# Reading a Toxin's Helical Surface Through an Antibody's Loops

## The surface under the antibody

The binder covers a stretch of helix on its target, a RelE/ParE family toxin from a type II toxin-antitoxin system in Cyanobacteriota. The surface has two characters: small alanines and greasy leucines offer shallow, water-shy ground, while glutamate and aspartate bring negative charge.

Target sequence, which may be one domain of the protein: MSANLPIFLDSRAEEDLDAAAQWYAQQSAELALEFLDAVDAAFGFIAQFSKAGREVADGIRRVLTKKFPFCVYYKVDDGQVVIVAVLHFRRSPEAWQQRLE

The binder is an antibody Fv, written here as HC (heavy chain) and LC (light chain), each numbered straight along its sequence.

Starting antibody, HC then LC: VH: EVQLQQSGADLVKPGASVKLSCTASGFSITTKYIHWVKQRPEQGLEWIGRIIAVVDETKYDPKFQGKATITTDTSSNTAYLQLSSLTSEDTAVYYCASPTGHTSFIMAYWGQGTSVTVSS VL: DIQMTQSPASLSASVGETVTITCRASGNIDNELAWYQQKQGKSPQLLVYSASNLADGVPSRFSGSGSGTQYSLKINSLQPEDFGSYYCQHYDDSSSTFGGGTKLEIK

The predicted pose of the binder on its target:
Amino acid sequence: MSANLPIFLDSRAEEDLDAAAQWYAQQSAELALEFLDAVDAAFGFIAQFSKAGREVADGIRRVLTKKFPFCVYYKVDDGQVVIVAVLHFRRSPEAWQQRLE
Amino acid sequence: EVQLQQSGADLVKPGASVKLSCTASGFSITTKYIHWVKQRPEQGLEWIGRIIAVVDETKYDPKFQGKATITTDTSSNTAYLQLSSLTSEDTAVYYCASPTGHTSFIMAYWGQGTSVTVSS
Amino acid sequence: DIQMTQSPASLSASVGETVTITCRASGNIDNELAWYQQKQGKSPQLLVYSASNLADGVPSRFSGSGSGTQYSLKINSLQPEDFGSYYCQHYDDSSSTFGGGTKLEIK
């Protein structure tokens, strides 16, 4: 098996990305693509180093995107990474906490 | 479950056009590259081009410029490949594919392929 | 434009053998290379990305290696399900080029 864990996005995390990318696309196509590239880099880091993210709740960790003010919130579930949220770092913790069950 | 479901086989006449579809489930196409790949009978793979819907940006291999048109409909989570002025050289299986990431060319997910046969 | 030369074009081998397929790029591609497997009548499947990283679910008997202009896919201890066609792919931020393919047949 590869050392990298598979990445899966919760549907609400996918909505976060769609909304953020659309917002940057209104600024410029280049910013939107750079944002998505930063997200991909964060996901790659998490896939390789899933325990390196800062634990912010029991079982929930976060990693910051480079260049962009976003946090990637995730958990490791049954040998895979589940991305719970991708939110601006100034958003209150309740924004992602409400997605936990 | 990530899936790309492609439209069914087409038998078409030379000079016509055809529009193939690729519908994603398990992810949104809005922020991901969707690639199209051609494979002629008993031949290898050829990259046709790709699109990313959030900025409506397309790019084509030069061989397919003017032949292929890639579009999306984000409301149906579907990408399309239109082929124009069909000739026997267009007889092939056409695949759509997407990455695990967003703007990657590493094609982790593939549709089942759509066979297009151009004959008189 | 980068051209990819894949060799051999075809290869016969027996179950249990070890085989190596190579791709040579016309210029340095800095590990921007993937490998795909395609079984008869099926869609391609990703095996390796970034020259040496195994995709999810790919058996460890597959390995990718190389750097610069020379890259290889190695299959240790061939299994019956490994027969089919293999393609390398060079990619950059704007385009993609596939190698010509290698057909791996049972001897």

In the starting model, HC does most of the work. In CDR-H1, S28 meets the target's E14 and D18, and T31 rests against D18 and L36. In CDR-H2, V54 covers A21 and Q22, while V55 covers A29 and L33. In CDR-H3, H102 and T103 reach D40. LC adds only Y49 and D56, near the target's N4 and P6.

All the structures and binding changes here are a computer model's predictions; none has been observed in an experiment. Each candidate is compared with the current lead, which at first is the starting antibody.

## CDR-H1 and CDR-H2 on the helices

Q: Which direction does the affinity for the target move with HC F27W in CDR-H1 and HC V54T in CDR-H2, made together?

A: Downward, and a long way, in the prediction, so the lead stays. F27 only grazes the target's E14, while V54 sits on A21 and Q22. The model can't place either new side chain with confidence. Threonine is more polar than valine, which may suit the alanine less, but the two mutations can't be separated.

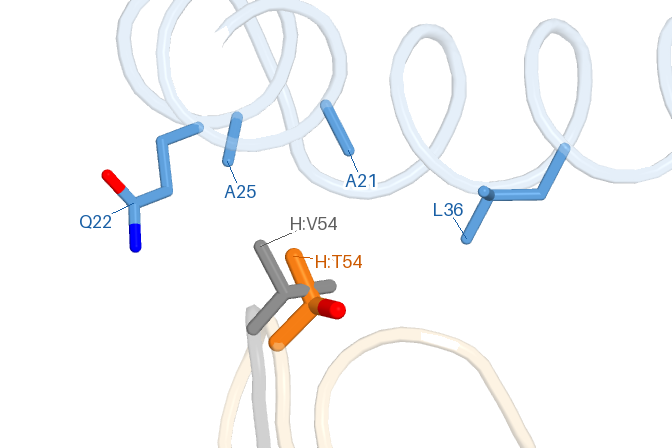
HC V54T laid onto the earlier design's pose, old side chain gray and new one orange, with the target's A21, Q22, A25 and L36 in blue. Each close-up shows one of several predicted models, with close polar atoms joined by dashes; the text goes by what most predictions agree on, which may be fewer bonds.

Q: Consider HC V55I, in CDR-H2. Does it raise, lower, or preserve binding to the target?

A: It lowers predicted binding by a large margin, and V55 is kept. Valine here lies against the target's A29 and L33, but isoleucine has no reliable modelled position. Isoleucine is just one carbon larger, and perhaps that is hard to fit in this version of the interface.

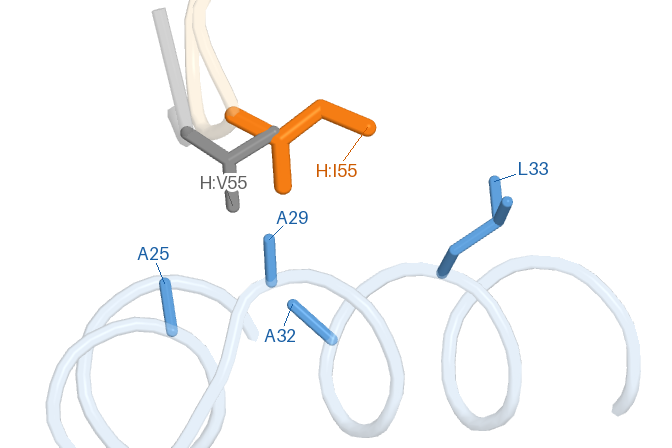
HC V55I, old side chain gray and new one orange, near the target's A25, A29, A32 and L33 in blue.

Q: Does HC S28K, in CDR-H1, compromise binding relative to the current lead?

A: No, the model has it matching the lead, which stays unchanged. S28 hydrogen-bonds to the target's D18, and K28 replaces that with a salt bridge, positive charge to negative. The contacts with E14 persist, and HC V55 also reaches A25. The new attraction may simply be offset by costs the contacts don't show.

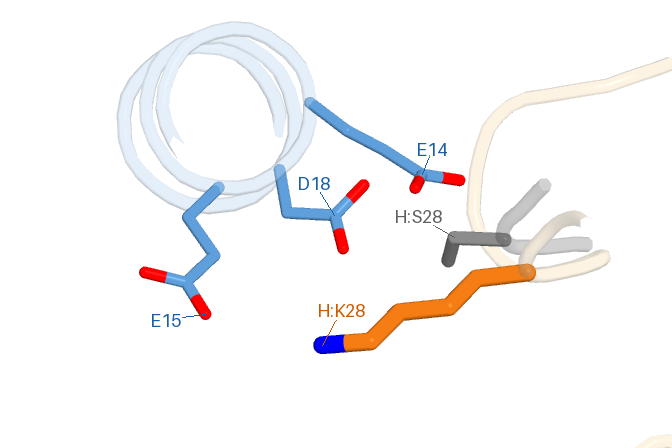
HC S28K, old side chain gray and new one orange, beside the target's E14, E15 and D18 in blue.

## CDR-H3, beside the contact

Q: In the computational model, does HC A108D, in CDR-H3, tighten or loosen the complex with the target?

A: It tightens the complex, and A108D is carried forward in a new lead. Neither A108 nor D108 steadily touches the target. The change appears nearby: HC T103 now packs against D37 and gains a hydrogen bond to D40, while HC I52 loses its packing on L33 and LC Y49 its hydrogen bond to N4. Perhaps the charged side chain alters the loop and so helps T103, an indirect effect.

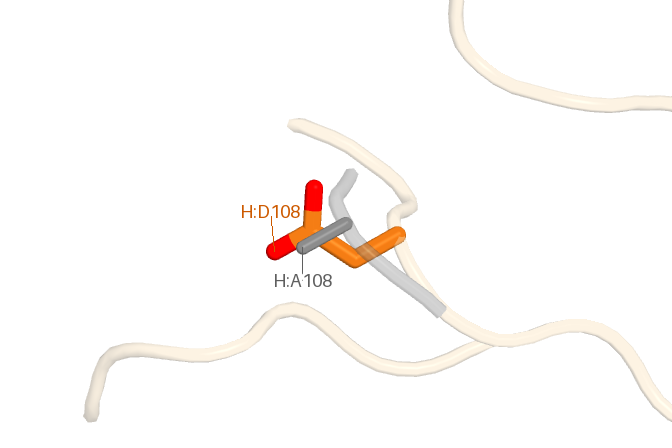
HC A108D, old side chain gray and new one orange, with no target residue close enough to be drawn.

## CDR-H1 and CDR-H2, continued

Q: Does the pair HC G26E, in CDR-H1, and HC I52V, in CDR-H2, reduce binding to the target?

A: Yes, predicted binding falls, and the lead stands. Position 26 has no steady target contact before or after. I52 makes only slight contact with L33 and L36, whereas V52 packs on L33, so the contacts don't explain the loss. Glutamate does add negative charge to a binder facing an acidic surface, which may hurt, but either mutation could be responsible.

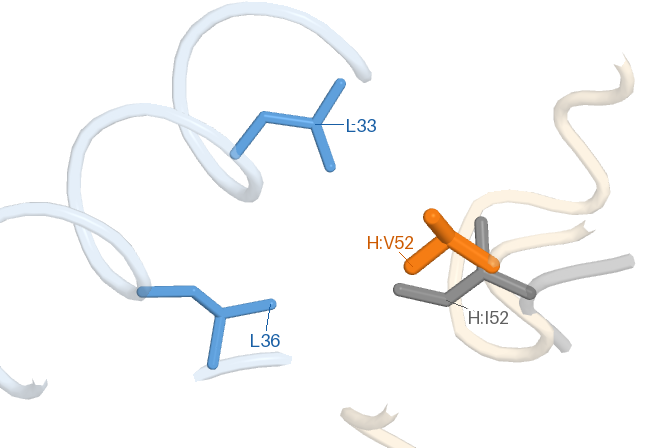
HC I52V, old side chain gray and new one orange, with the target's L33 and L36 in blue.

Q: Real talk, are HC S28T, in CDR-H1, and HC V55L, in CDR-H2, bad news for binding when they come together?

A: Yes, predicted binding suffers badly, and neither is kept. T28 holds the hydrogen bond to the target's D18 but loses both contacts with E14. L55 keeps A29 and adds L33, while HC T30 lets go of Q22. Leucine's extra bulk may crowd the site even as it finds more greasy contact, though the pair hides which mutation costs more.

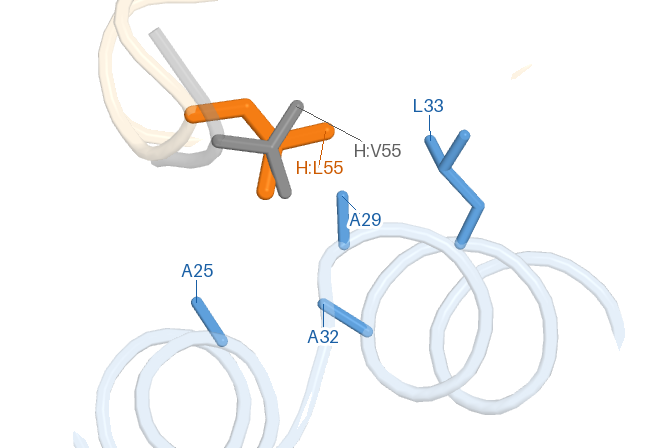
HC V55L, old side chain gray and new one orange, near the target's A25, A29, A32 and L33 in blue.

Q: Which direction does the affinity for the target move with HC T30V, in CDR-H1, plus HC V55M, in CDR-H2?

A: Downward again in the model, and far, so the lead is unchanged. T30 sits against the target's D18 and Q22, and V55 against A29; neither replacement settles into a dependable position. Valine gives up threonine's polarity beside two polar target residues, a plausible part of the trouble, but methionine's share can't be told apart.

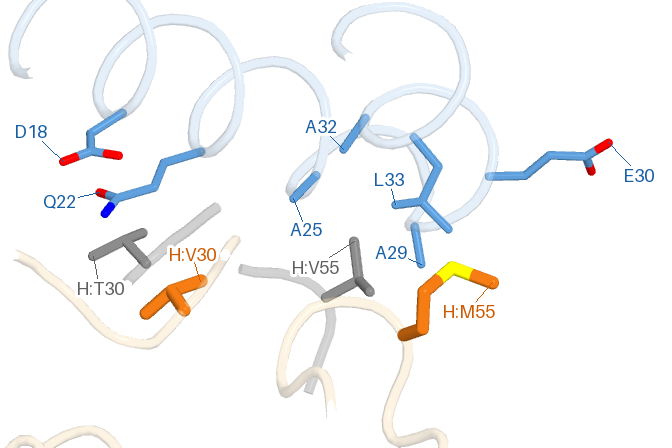
HC T30V and HC V55M, old side chains gray and new ones orange, with the target's D18, Q22, A25, A29, E30, A32 and L33 in blue.

Q: Consider HC G26H, in CDR-H1. Does it raise, lower, or preserve binding to the target?

A: It preserves binding, as far as the model can tell, and G26 remains in the lead. Neither residue has a steady target contact, which fits a quiet result. Position 26 evidently tolerates a larger side chain here, though this doesn't settle what glutamate did in the earlier pair.

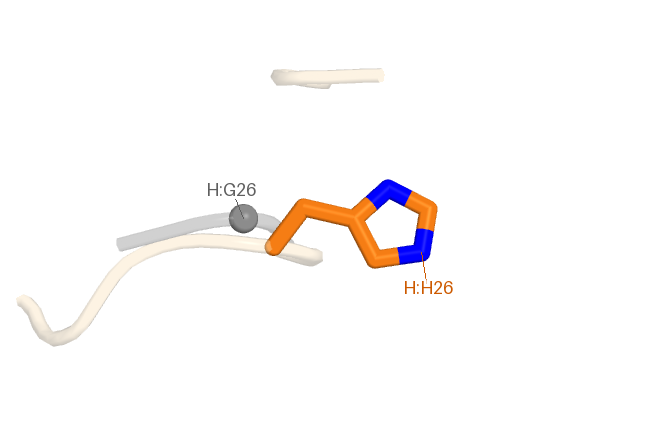
HC G26H, old side chain gray and new one orange, with no target residue close enough to be drawn.

## From the CDR-H3 loop to the alanine patch

Q: Does HC P99A, in CDR-H3, compromise binding relative to the current lead?

A: Yes, the prediction is weaker binding, and proline stays. Position 99 doesn't steadily touch the target in either version, so no direct contact accounts for the loss. Proline is rigid and alanine is not, so the loop carrying H102 and T103 may be less well held.

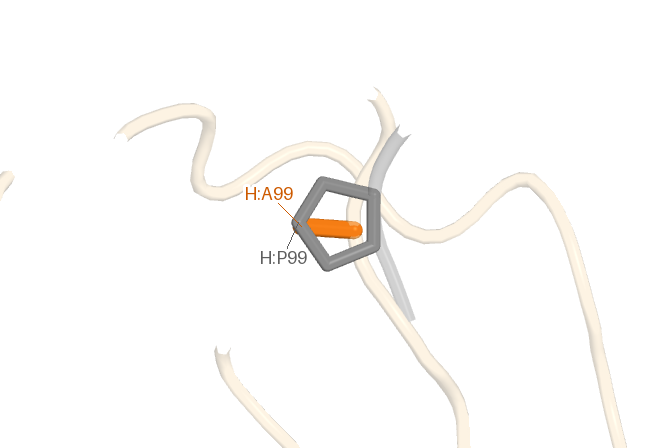
HC P99A, old side chain gray and new one orange, with no target residue close enough to be drawn.

Q: In the computational model, does HC V54I, in CDR-H2, tighten or loosen the complex with the target?

A: It loosens the complex, so V54 is retained. I54 still covers the target's A21 and Q22, just as valine does, but HC T30 loses its own packing on Q22. The slightly larger side chain may be crowding its neighbour.

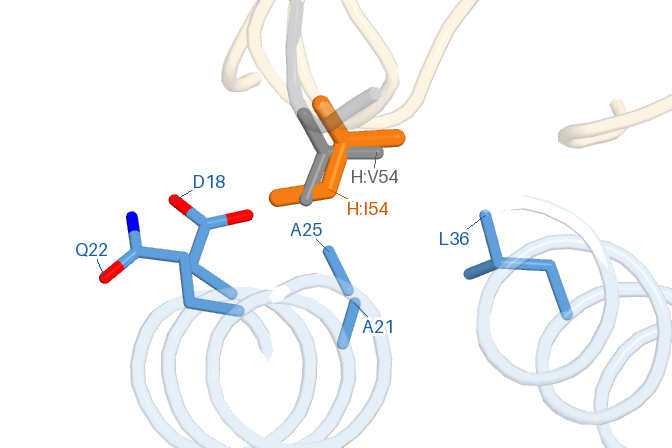
HC V54I, old side chain gray and new one orange, with the target's D18, A21, Q22, A25 and L36 in blue.

Q: Does HC V54I reduce binding to the target when HC F27N, in CDR-H1, joins it?

A: Yes, the model again expects weaker binding than the lead's. N27 only brushes E14, as F27 does, and I54 keeps A21 and Q22. HC T30 loses Q22 once more, and HC S28 loses its packing on E14. Since V54I is unfavorable alone, its bulk may account for much of this; what F27N contributes stays unclear.

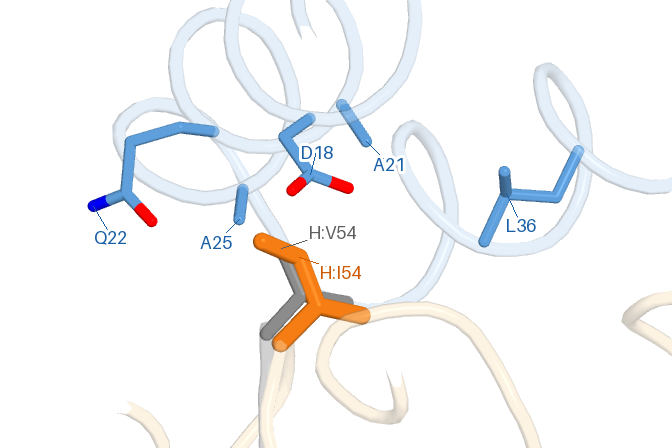
HC V54I from the candidate that also carries F27N, old side chain gray and new one orange, with the target's D18, A21, Q22, A25 and L36 in blue.

Q: Real talk, is HC V55I, in CDR-H2, bad news for binding when HC T100K, in CDR-H3, comes with it?

A: No, good news: predicted binding rises, and both mutations join A108D in the new lead. I55 packs on the target's A29 and now L33 as well, while K100 has no steady contact and HC S28 loses its packing on E14. The added greasy contact may help. Yet V55I alone fails in the starting antibody, which lacks both D108 and K100, so its value seems to depend on its surroundings, and neither new mutation can claim the gain.

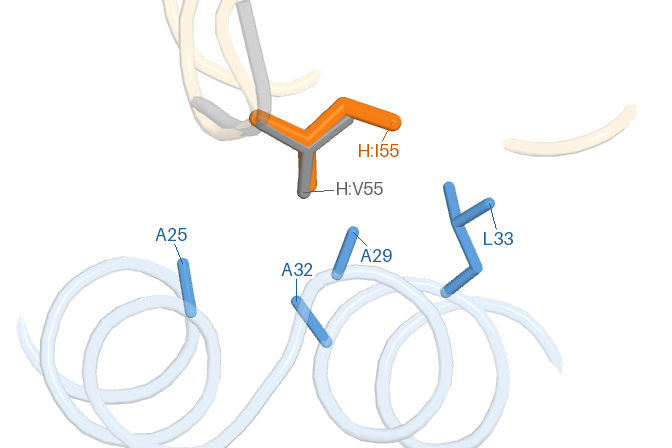
HC V55I, old side chain gray and new one orange, near the target's A25, A29, A32 and L33 in blue.

## The light chain and the loop edges

Q: Which direction does the affinity for the target move with LC D92S, in CDR-L3?

A: Nowhere; the prediction stays put, and so does the lead. Neither D92 nor S92 steadily touches the target. Serine removes a negative charge, but at this position that appears to matter little.

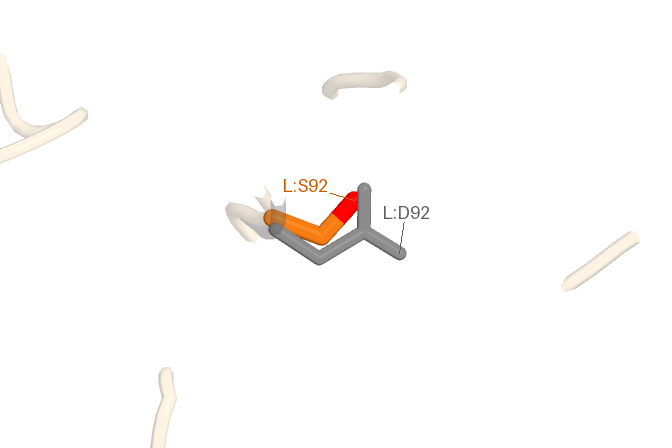
LC D92S, old side chain gray and new one orange, with no target residue close enough to be drawn.

Q: Consider HC V54Y, in CDR-H2. Does it raise, lower, or preserve binding to the target?

A: It lowers predicted binding greatly, and valine keeps its place. V54 packs on the target's A21 and Q22, whereas the model finds no trustworthy position for Y54. A large aromatic ring is probably too much for a spot where even isoleucine is unfavorable.

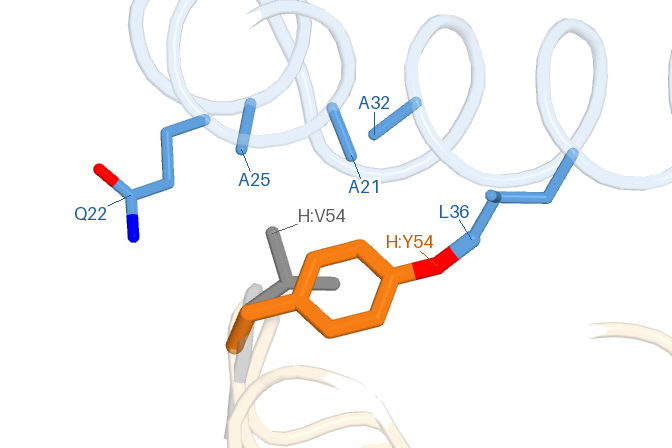
HC V54Y, old side chain gray and new one orange, with the target's A21, Q22, A25, A32 and L36 in blue.

Q: Does HC F105L, in CDR-H3, compromise binding relative to the current lead?

A: No, it matches the lead in the model, and F105 remains. Neither side chain has a steady target contact. Both are greasy, so losing the aromatic ring may change little here.

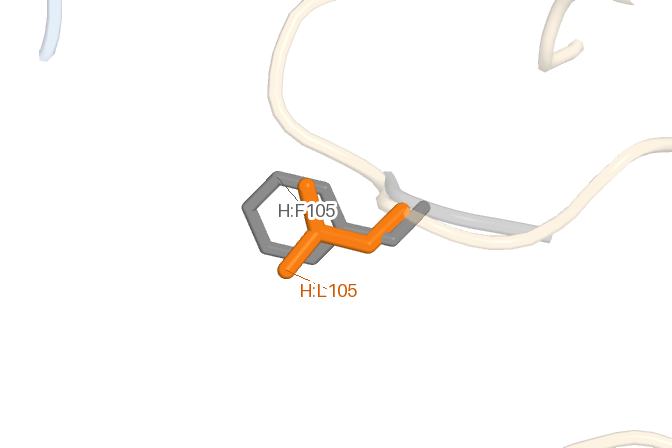
HC F105L, old side chain gray and new one orange, with no target residue close enough to be drawn.

## The final antibody

The overall best is the lead carrying HC V55I, T100K and A108D. It is predicted to bind far better than the starting antibody, with moderate confidence in its modelled interface.

Final antibody, HC then LC: VH: EVQLQQSGADLVKPGASVKLSCTASGFSITTKYIHWVKQRPEQGLEWIGRIIAVIDETKYDPKFQGKATITTDTSSNTAYLQLSSLTSEDTAVYYCASPKGHTSFIMDYWGQGTSVTVSS VL: DIQMTQSPASLSASVGETVTITCRASGNIDNELAWYQQKQGKSPQLLVYSASNLADGVPSRFSGSGSGTQYSLKINSLQPEDFGSYYCQHYDDSSSTFGGGTKLEIK

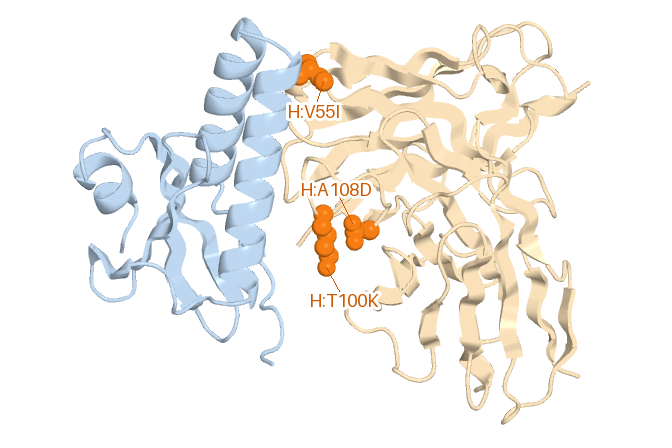
The whole final complex, target pale blue and binder pale orange, with the side chains that differ from the start as orange spheres.

## What this surface wants from a binder

The predictions favor an interface carried by HC. Over the target's A21 and Q22, position 54 wants a compact, greasy side chain: valine outperforms isoleucine and tyrosine, and threonine fails in a pair. Over A29 and L33, position 55 also wants something greasy, but fit matters more than contact. Isoleucine works only alongside K100 and D108, while leucine and methionine both appear in pairs that fail badly.

Near the acidic D18, position 28 suits a small polar residue or a lysine. Threonine at position 30 looks worth keeping beside D18 and Q22, though valine is tried there only in a pair. H102 and T103 hold L36 and D40, with T103 also reaching D37. Neither is mutated here, so their importance is inferred from their contacts.

Residues outside the contact deserve care too. P99 seems to support CDR-H3, and A108D helps without touching the target. The predictions advise against extra bulk at position 54, against losing P99, and, more tentatively, against glutamate at position 26. A new greasy contact is no guarantee of tighter predicted binding; the side chain must also suit its neighbours.